The target is an EF-hand domain-containing protein from Rotaria, possibly a single domain of it.

Target sequence: MISLICRYDISDDGFIDEEELTKLIVALYDLVGKTNRKGDHDPKRRAAQIMAKLDANGDKKLTKAEFVSGCKADPFLRRLLDPNS

Starting binder sequence: QSLQSALRRIAARLLKLLFQSDDADGFKVLIDMAKYLSGVKKNPNDPEKQKELEKEMEKKLKGRPPKYKEEFKSQKKELRKVLKNQ

Predicted complex (target, then binder):
């Protein structure tokens, strides 16, 4: 079985792929206590939409800067993570 | 303050820290801390489990930049305060 989302060798390059992004969103939902994960809130859907919007090269990896930009631009994640500060 | 409120504040602070820092360890630490925080959320009345989770997180922070250990100290302090007041 592949280990959880603790795949250190992938994170060393500073890139994140769609699978890791999905797992990160799941972890964030668990943390903030979000139980409704269907439809527009589905972590896979969120990850796919962020990837599709930002991965112009089609290599299916985002840099840290692209990931930050995508999270800030996604209204579902933005509302989840930044309350207003 | 509720535990849920504290966890949301910590999550926001952690992301800001990692957005401002080197990327080499950032995603790994973010994921590891999210797991630690989720474990505390699932076990709010089990101090022995909480200590086990702390030990696991400290192992994962060995060899990482000191700023992540300092952030973890802040997380522990804030969570202890909330669990004590609840």
């Amino acid at each position: 079985m592949i280990s959880l989302i603790c795949r250190y060798d992938i994170s060393d390059d500073g890139f994140i792929d769609e699978e890791e992004l999905t797992k990160l969103i799941v972890a964030l939902y668990d943390l903030v206590g979000k139980t409704n994960r269907k439809g527009d809130h589905d972590p896979k859907r969120r990850a796919a939409q962020i990837m599709a919007k930002l991965d112009a090269n089609g290599d299916k990896k985002l840099t840290k800067a692209e990931f930050v930009s995508g999270c800030k631009a996604d209204p579902f994640l933005r509302r989840l993570l930044d309350p207003n500060s | 303050q509720s535990l849920q409120s504290a966890l949301r504040r910590i999550a926001a602070r952690l992301l800001k820290l990692l957005f401002q820092s080197d990327d080499a360890d950032g995603f790994k630490v973010l994921i590891d801390m999210a797991k630690y925080l989720s474990g505390v959320k699932k076990n709010p009345n089990d101090p022995e489990k909480q200590k086990e989770l702390e030990k696991e997180m400290e192992k994962k922070l060995k060899g990482r930049p000191p700023k992540y250990k300092e952030e973890f100290k802040s997380q522990k302090k804030e969570l202890r305060k909330v669990l004590k007041n609840q």

All structures and binding outcomes described here are computed, not measured.

## Variant 1

Q: True or false: relative to the starting design, the binder mutations F19Y/R64M are predicted to favor binding.

A: False; predicted binding is essentially unaffected. F19Y adds a hydroxyl to an aromatic ring in helix 1, and R64M removes a positive charge from a loop. Neither design settles into a reliable pose on the target, so there are no contacts to compare. The starting design remains the best so far.

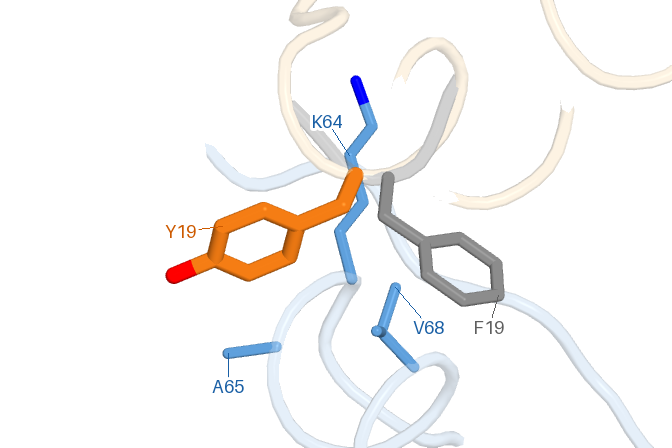
F19Y near target K64, A65 and V68, with the old binder laid onto the new pose; in all close-ups the old side chain is gray, the new one orange and target residues blue. Each close-up shows one of several predicted models, with close polar atoms joined by dashes; the description keeps to bonds found in a majority of the models.

## Variant 2

Q: Can A12M/L18Q/Q20W/F27L be regarded as beneficial for engaging the target?

A: No, the set is predicted to be inconsequential. Helix 1 gains bulk at positions 12 and 20 and polarity at 18, while helix 2 trades an aromatic ring for leucine. The binder's placement stays uncertain, and the mutations are dropped.

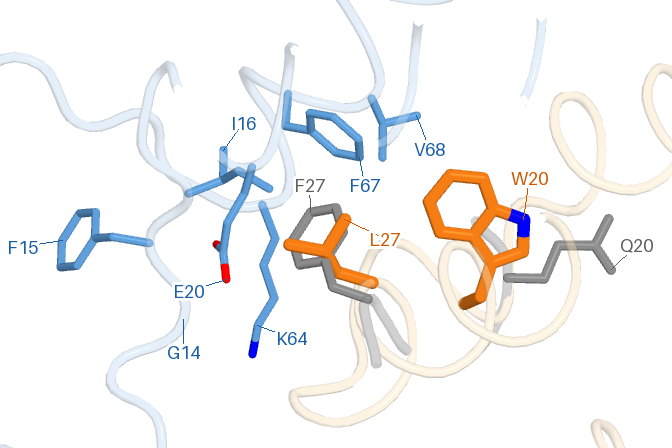
F27L and Q20W with target G14, F15, I16, E20, K64, F67 and V68.

## Variant 3

Q: What does K16N/F27A/I31L/A34E do to predicted binding?

A: It impairs it. Helix 1 loses a positive charge, while helix 2 loses a large hydrophobic side chain, exchanges isoleucine for leucine and gains an acid. With no dependable pose before or after, contacts cannot explain the decline, and the starting design stays.

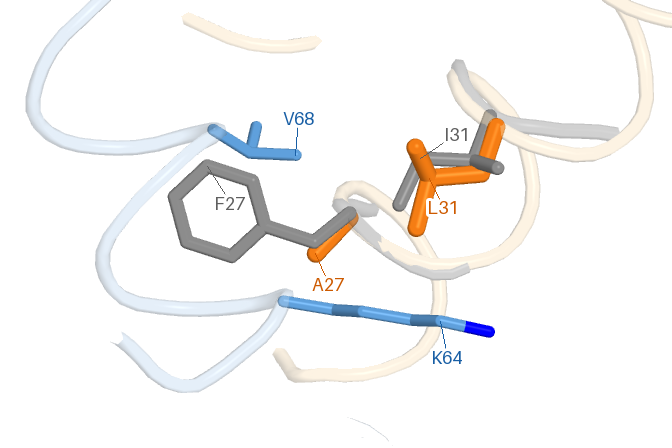
F27A and I31L near target K64 and V68, with the old binder laid onto the new pose.

## Variant 4

Q: True or false: compared with the best design so far, L7F/L15M/A34I/K42R changes predicted binding very little.

A: False; predicted binding improves, and a defined pose emerges. In binder helix 1, F7 rests against target L31, and M15 packs against target L28 and L81. In helix 2, I34 grazes target L24, A27 and L28, while R42 just reaches target I2.

The new phenylalanine, methionine and isoleucine plausibly suit this leucine-rich surface by shielding it from water, although no single mutation can be credited. All four are carried forward.

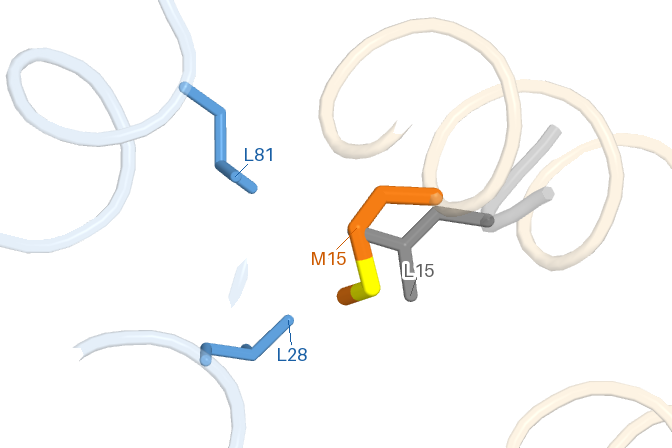
L15M with target L28 and L81.

## Variant 5

Q: If F27Y were adopted, would it be worth keeping for binding?

A: Not especially; predicted binding barely changes. In binder helix 2, F27 packs against target I10, K64 and F67. Tyrosine keeps the K64 contact and hydrogen-bonds to the backbone of target G14, but gives up I10 and F67. The polar gain may simply offset the lost packing, and F27 stays.

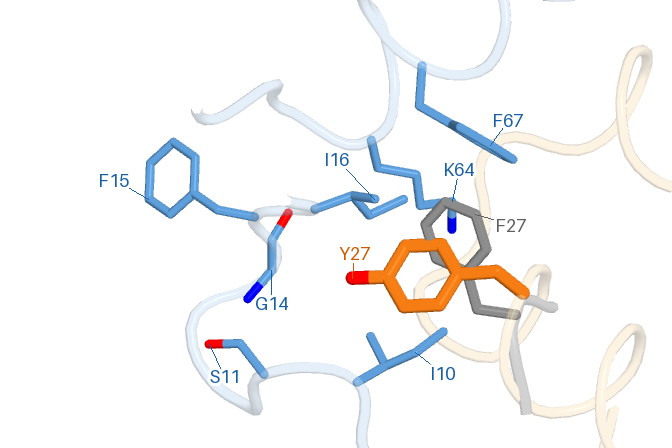
F27Y with target I10, S11, G14, F15, I16, K64 and F67.

## Variant 6

Q: True or false: relative to the best design so far, A11E/L30I is predicted to favor binding.

A: False; it is predicted to disfavor binding. Binder A11, in helix 1, lies at the edge of contact with target L31, V32 and L81, and binder L30, in helix 2, brushes target L24. The variant has no reliable pose. A charge among those hydrophobic residues is a likely cause, but this pair cannot separate the two effects. Both mutations are dropped.

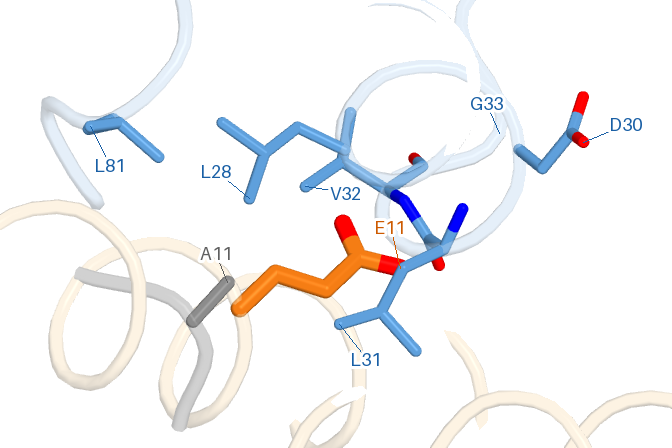
A11E near target L28, D30, L31, V32, G33 and L81, with the variant laid onto the earlier design's pose.

## Variant 7

Q: Can S21A/F27M/L30A/R42L be regarded as beneficial for engaging the target?

A: No, together they are predicted to make little difference. In the binder's loop, A21 keeps the backbone hydrogen bond to target K64 but loses the one made by serine's hydroxyl. In helix 2, M27 retains target K64 and F67 but not I10, A30 no longer reaches target L24, and position 42 moves from grazing target I2 to grazing D30.

Elsewhere, binder A11 and I34 pack more closely, while binder Q4, A12 and D23 lose contacts. Gains and losses may cancel, and the set is not kept.

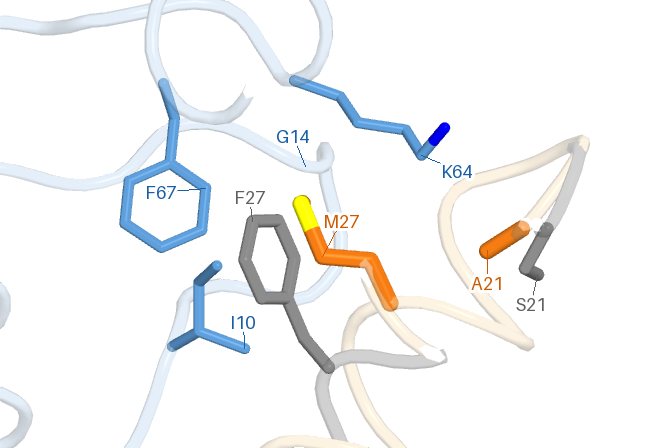
F27M and S21A with target I10, G14, K64 and F67.

## Variant 8

Q: What does Q4R/R8N/A11F/M15S do to predicted binding?

A: It weakens it, and the pose becomes uncertain. All four positions lie along binder helix 1. Q4 and R8 had hydrogen-bonded to the backbones of target V32 and L80, respectively, and M15 had packed against target L28 and L81. Asparagine and serine may be too short and polar to replace R8 and M15, and phenylalanine may crowd the space at A11. Their separate effects are unknown, and none is kept.

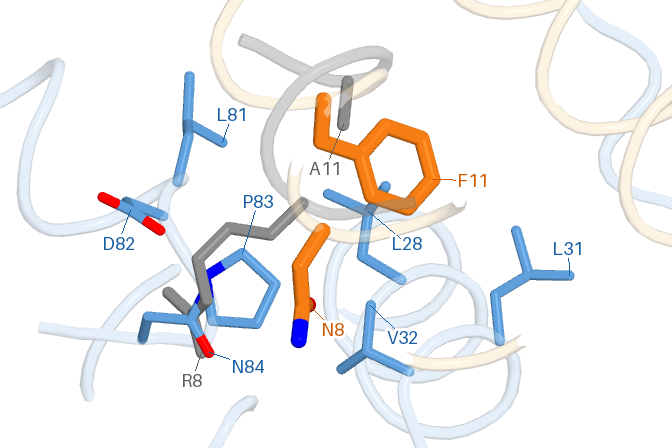
R8N and A11F with target L28, L31, V32, L81, D82, P83 and N84.

## Variant 9

Q: True or false: compared with the best design so far, F7L/K35E changes predicted binding very little.

A: True. Leucine at binder position 7 packs against target L31 just as phenylalanine does, suggesting that an aromatic ring is not essential. In helix 2, K35 had packed against target C6, whereas E35 only skims target L4, I5, C6 and R7. The best design so far is unchanged.

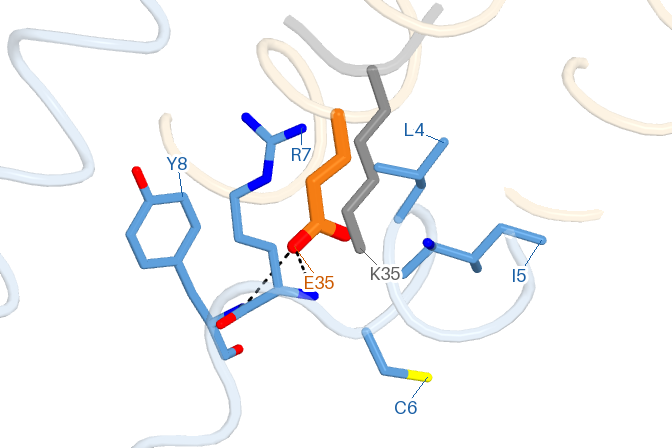
K35E with target L4, I5, C6, R7 and Y8.

## Variant 10

Q: If Q4I/F7W/A11E/F27T were adopted, would it be worth keeping for binding?

A: No, predicted binding declines sharply, and no dependable pose remains. Binder position 4 loses the amide that bonded to the backbone of target V32, position 7 grows bulkier beside target L31, and position 11 gains a charge. Threonine at 27 is also much smaller than the ring that met target I10, K64 and F67. Disturbing both helices at once may account for the size of the loss.

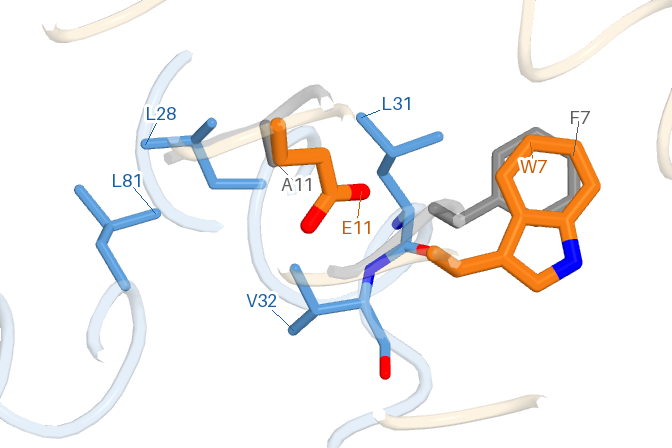
A11E and F7W near target L28, L31, V32 and L81, with the variant laid onto the earlier design's pose.

## Variant 11

Q: True or false: relative to the best design so far, A11E alone is predicted to favor binding.

A: False; predicted binding worsens. This mutation is enough by itself to unsettle the pose. Alanine only lightly touches target L31, V32 and L81, but glutamate would push a larger, charged group toward side chains that cannot compensate for its lost water. That reading fits variants 6 and 10 as well. A11 is retained.

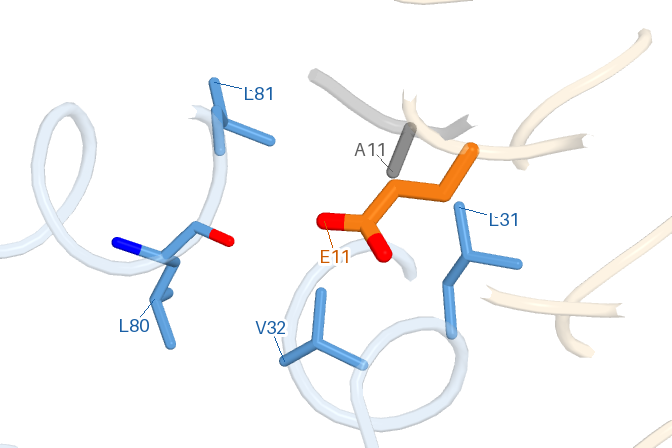
A11E with target L31, V32, L80 and L81.

## Variant 12

Q: Can F27M be regarded as beneficial for engaging the target?

A: Yes, it is predicted to be beneficial. Methionine keeps the packing against target K64 and F67, releases I10, and the pose shifts. Binder A11 now packs against target L31, while binder K28 gains a hydrogen bond to the backbone of target F15 and a salt bridge with target E20. Binder Q4 and A12 lose some packing, and K41 loses a hydrogen bond.

A flexible hydrophobic side chain may let the helices seat better. In variant 7, the accompanying mutations may have masked that benefit. F27M is carried forward.

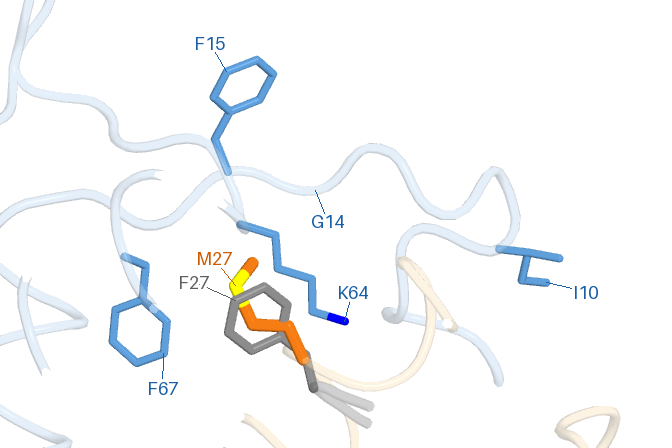
F27M with target I10, G14, F15, K64 and F67.

## Variant 13

Q: What does G39A do to predicted binding?

A: It impairs it. Neither residue at this position in binder helix 2 makes a lasting target contact, yet the pose shifts. Binder R8, A11 and M15 lose their packing against target V32, L31 and L28, respectively. The effect seems indirect, and the contacts do not show why an added methyl group causes it. G39 stays.

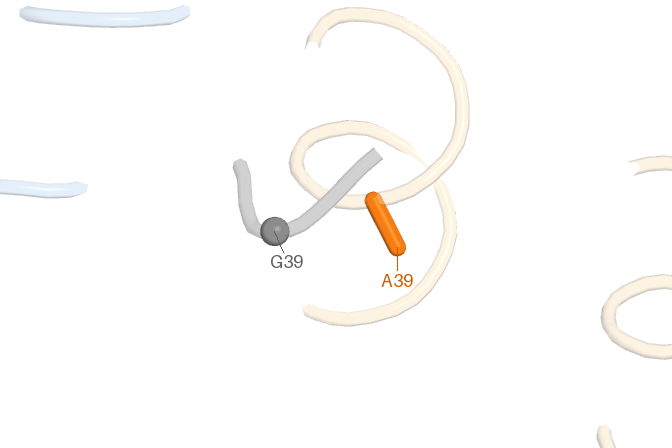
G39A, with no target residue close enough to be drawn.

## Variant 14

Q: True or false: compared with the best design so far, Q4I/K28M changes predicted binding very little.

A: False; predicted binding deteriorates. Binder Q4 had hydrogen-bonded to the backbones of target L31 and V32, whereas isoleucine makes no steady contact. M28 packs against target I10 and K64 but cannot reproduce lysine's bonds to the F15 backbone and E20.

The pose shifts, bringing the binder's loop to target K72 and drawing binder L18 away from target F67. The lost polar anchors probably matter, though their shares are unknown. Both mutations are dropped.

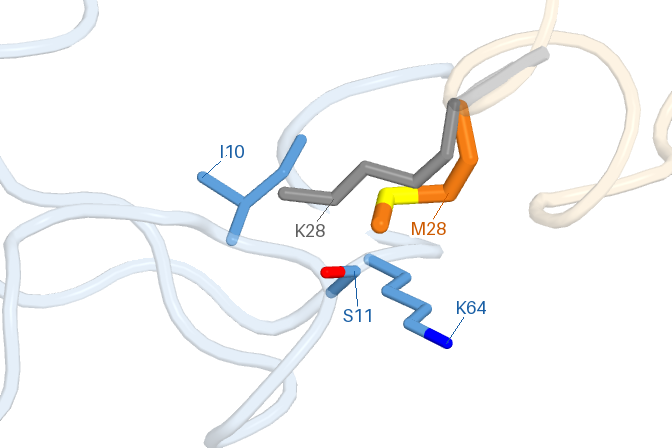
K28M near target I10, S11 and K64, with the old binder laid onto the new pose.

## Variant 15

Q: If D23S were adopted, would it be worth keeping for binding?

A: No, predicted binding declines with it. D23, in the binder's loop, sits just within reach of target K64, while serine makes no lasting contact. Binder K28 gains packing against target D12. Losing a weak attraction between acid and lysine could contribute, but so slight a contact is an uncertain explanation. The mutation is not adopted here.

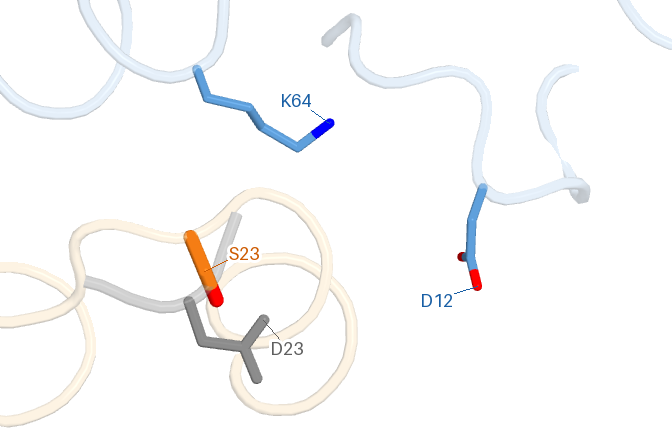
D23S with target D12 and K64.

## Variant 16

Q: True or false: relative to the best design so far, D23S/K35L is predicted to favor binding.

A: True. Binder S23 grazes target K64, much as aspartate did. In helix 2, position 35 gives up a salt bridge with target E20 and instead packs against target K23. Leucine can lie along that lysine's hydrocarbon stem without bringing another positive charge near it.

Since D23S alone is unfavorable, K35L appears to make the difference, although it is not tested without S23. Both are carried forward.

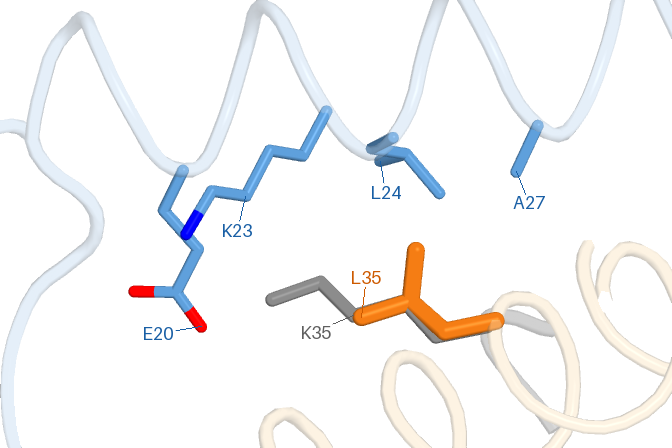
K35L with target E20, K23, L24 and A27.

## Variant 17

Q: Can A24P/K49A be regarded as beneficial for engaging the target?

A: No, the predicted effect is negligible. Binder position 24, at the start of helix 2 where proline is often tolerated, trades packing against target K64 for packing against target G14. Position 49, in helix 3, makes no steady target contact with either side chain. Neither mutation is kept.

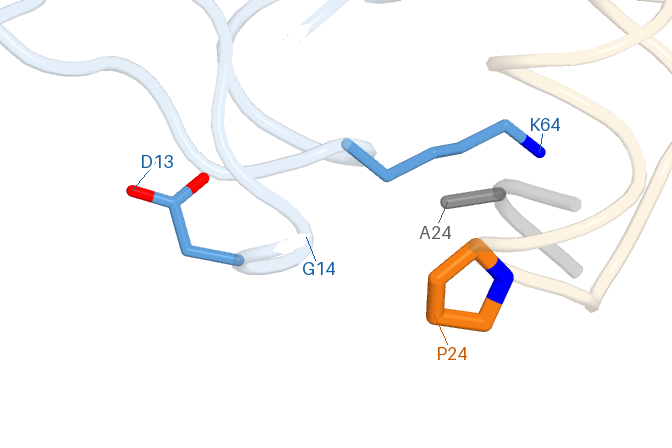
A24P with target D13, G14 and K64.

## Variant 18

Q: What does R42L do to predicted binding?

A: It enhances it. In binder helix 2, R42 forms a salt bridge with target D30 but also sits near the like charge of target R37. Leucine packs against D30 instead. Binder Q4 and F7 gain packing against target V32, and binder R8 against target P83, while Q4 and R8 give up hydrogen bonds to the backbone around target V32.

Relief of repulsion and closer packing may outweigh the lost bonds. The benefit may depend on context, since variant 7 includes R42L without an overall gain. This time it is kept.

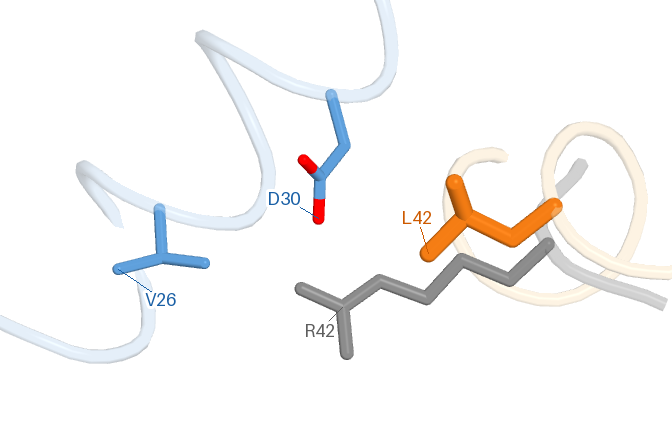
R42L with target V26 and D30.

## The resulting design

Variant 18 is the best overall, carrying L7F/L15M/D23S/F27M/A34I/K35L/K42L relative to the start. It has a confidently modelled interface and far better predicted binding than the starting design.

Final binder sequence: QSLQSAFRRIAARLMKLLFQSDSADGMKVLIDMILYLSGVKLNPNDPEKQKELEKEMEKKLKGRPPKYKEEFKSQKKELRKVLKNQ

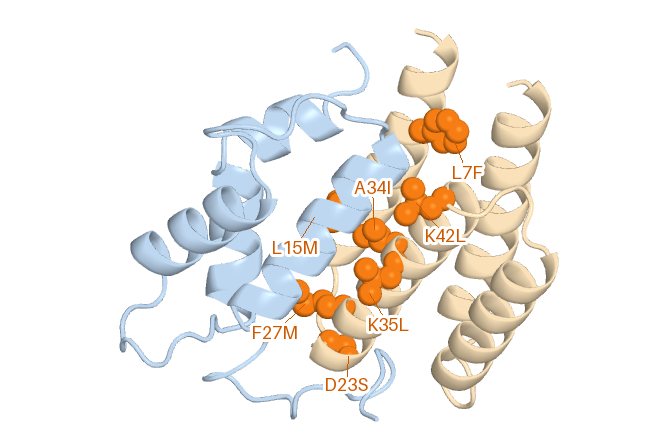
The whole final complex, with the target pale blue, the binder pale orange and side chains that differ from the start as orange spheres.

## What this target wants

The predictions favor hydrophobic coverage of target L24, L28, L31, V32 and L81. Binder F7, a small A11 and M15 supply it from helix 1, and I31, I34 and L37 from helix 2. Binder L18, F19 and M27 extend the packing to target F15, F67, V68 and C71, with flexible methionine preferred to phenylalanine at 27.

Around this core, the models favor polar groups that reach the target's backbone: binder R8 to target L80 and S85, K28 to F15, S38 to A27, and K41 to D30 and L31. The backbone of binder D22 also bonds to target K64. Salt bridges are not automatically an advantage, as the best design has leucine in place of bridging residues at binder positions 35 and 42.

The predictions argue against glutamate at binder position 11, alanine at 39, and D23S without K35L. Less specifically, they disfavor replacing binder Q4 and K28 together with hydrophobic residues, or remaking the contact face of helix 1 with short polar side chains at 8 and 15 and a bulky one at 11.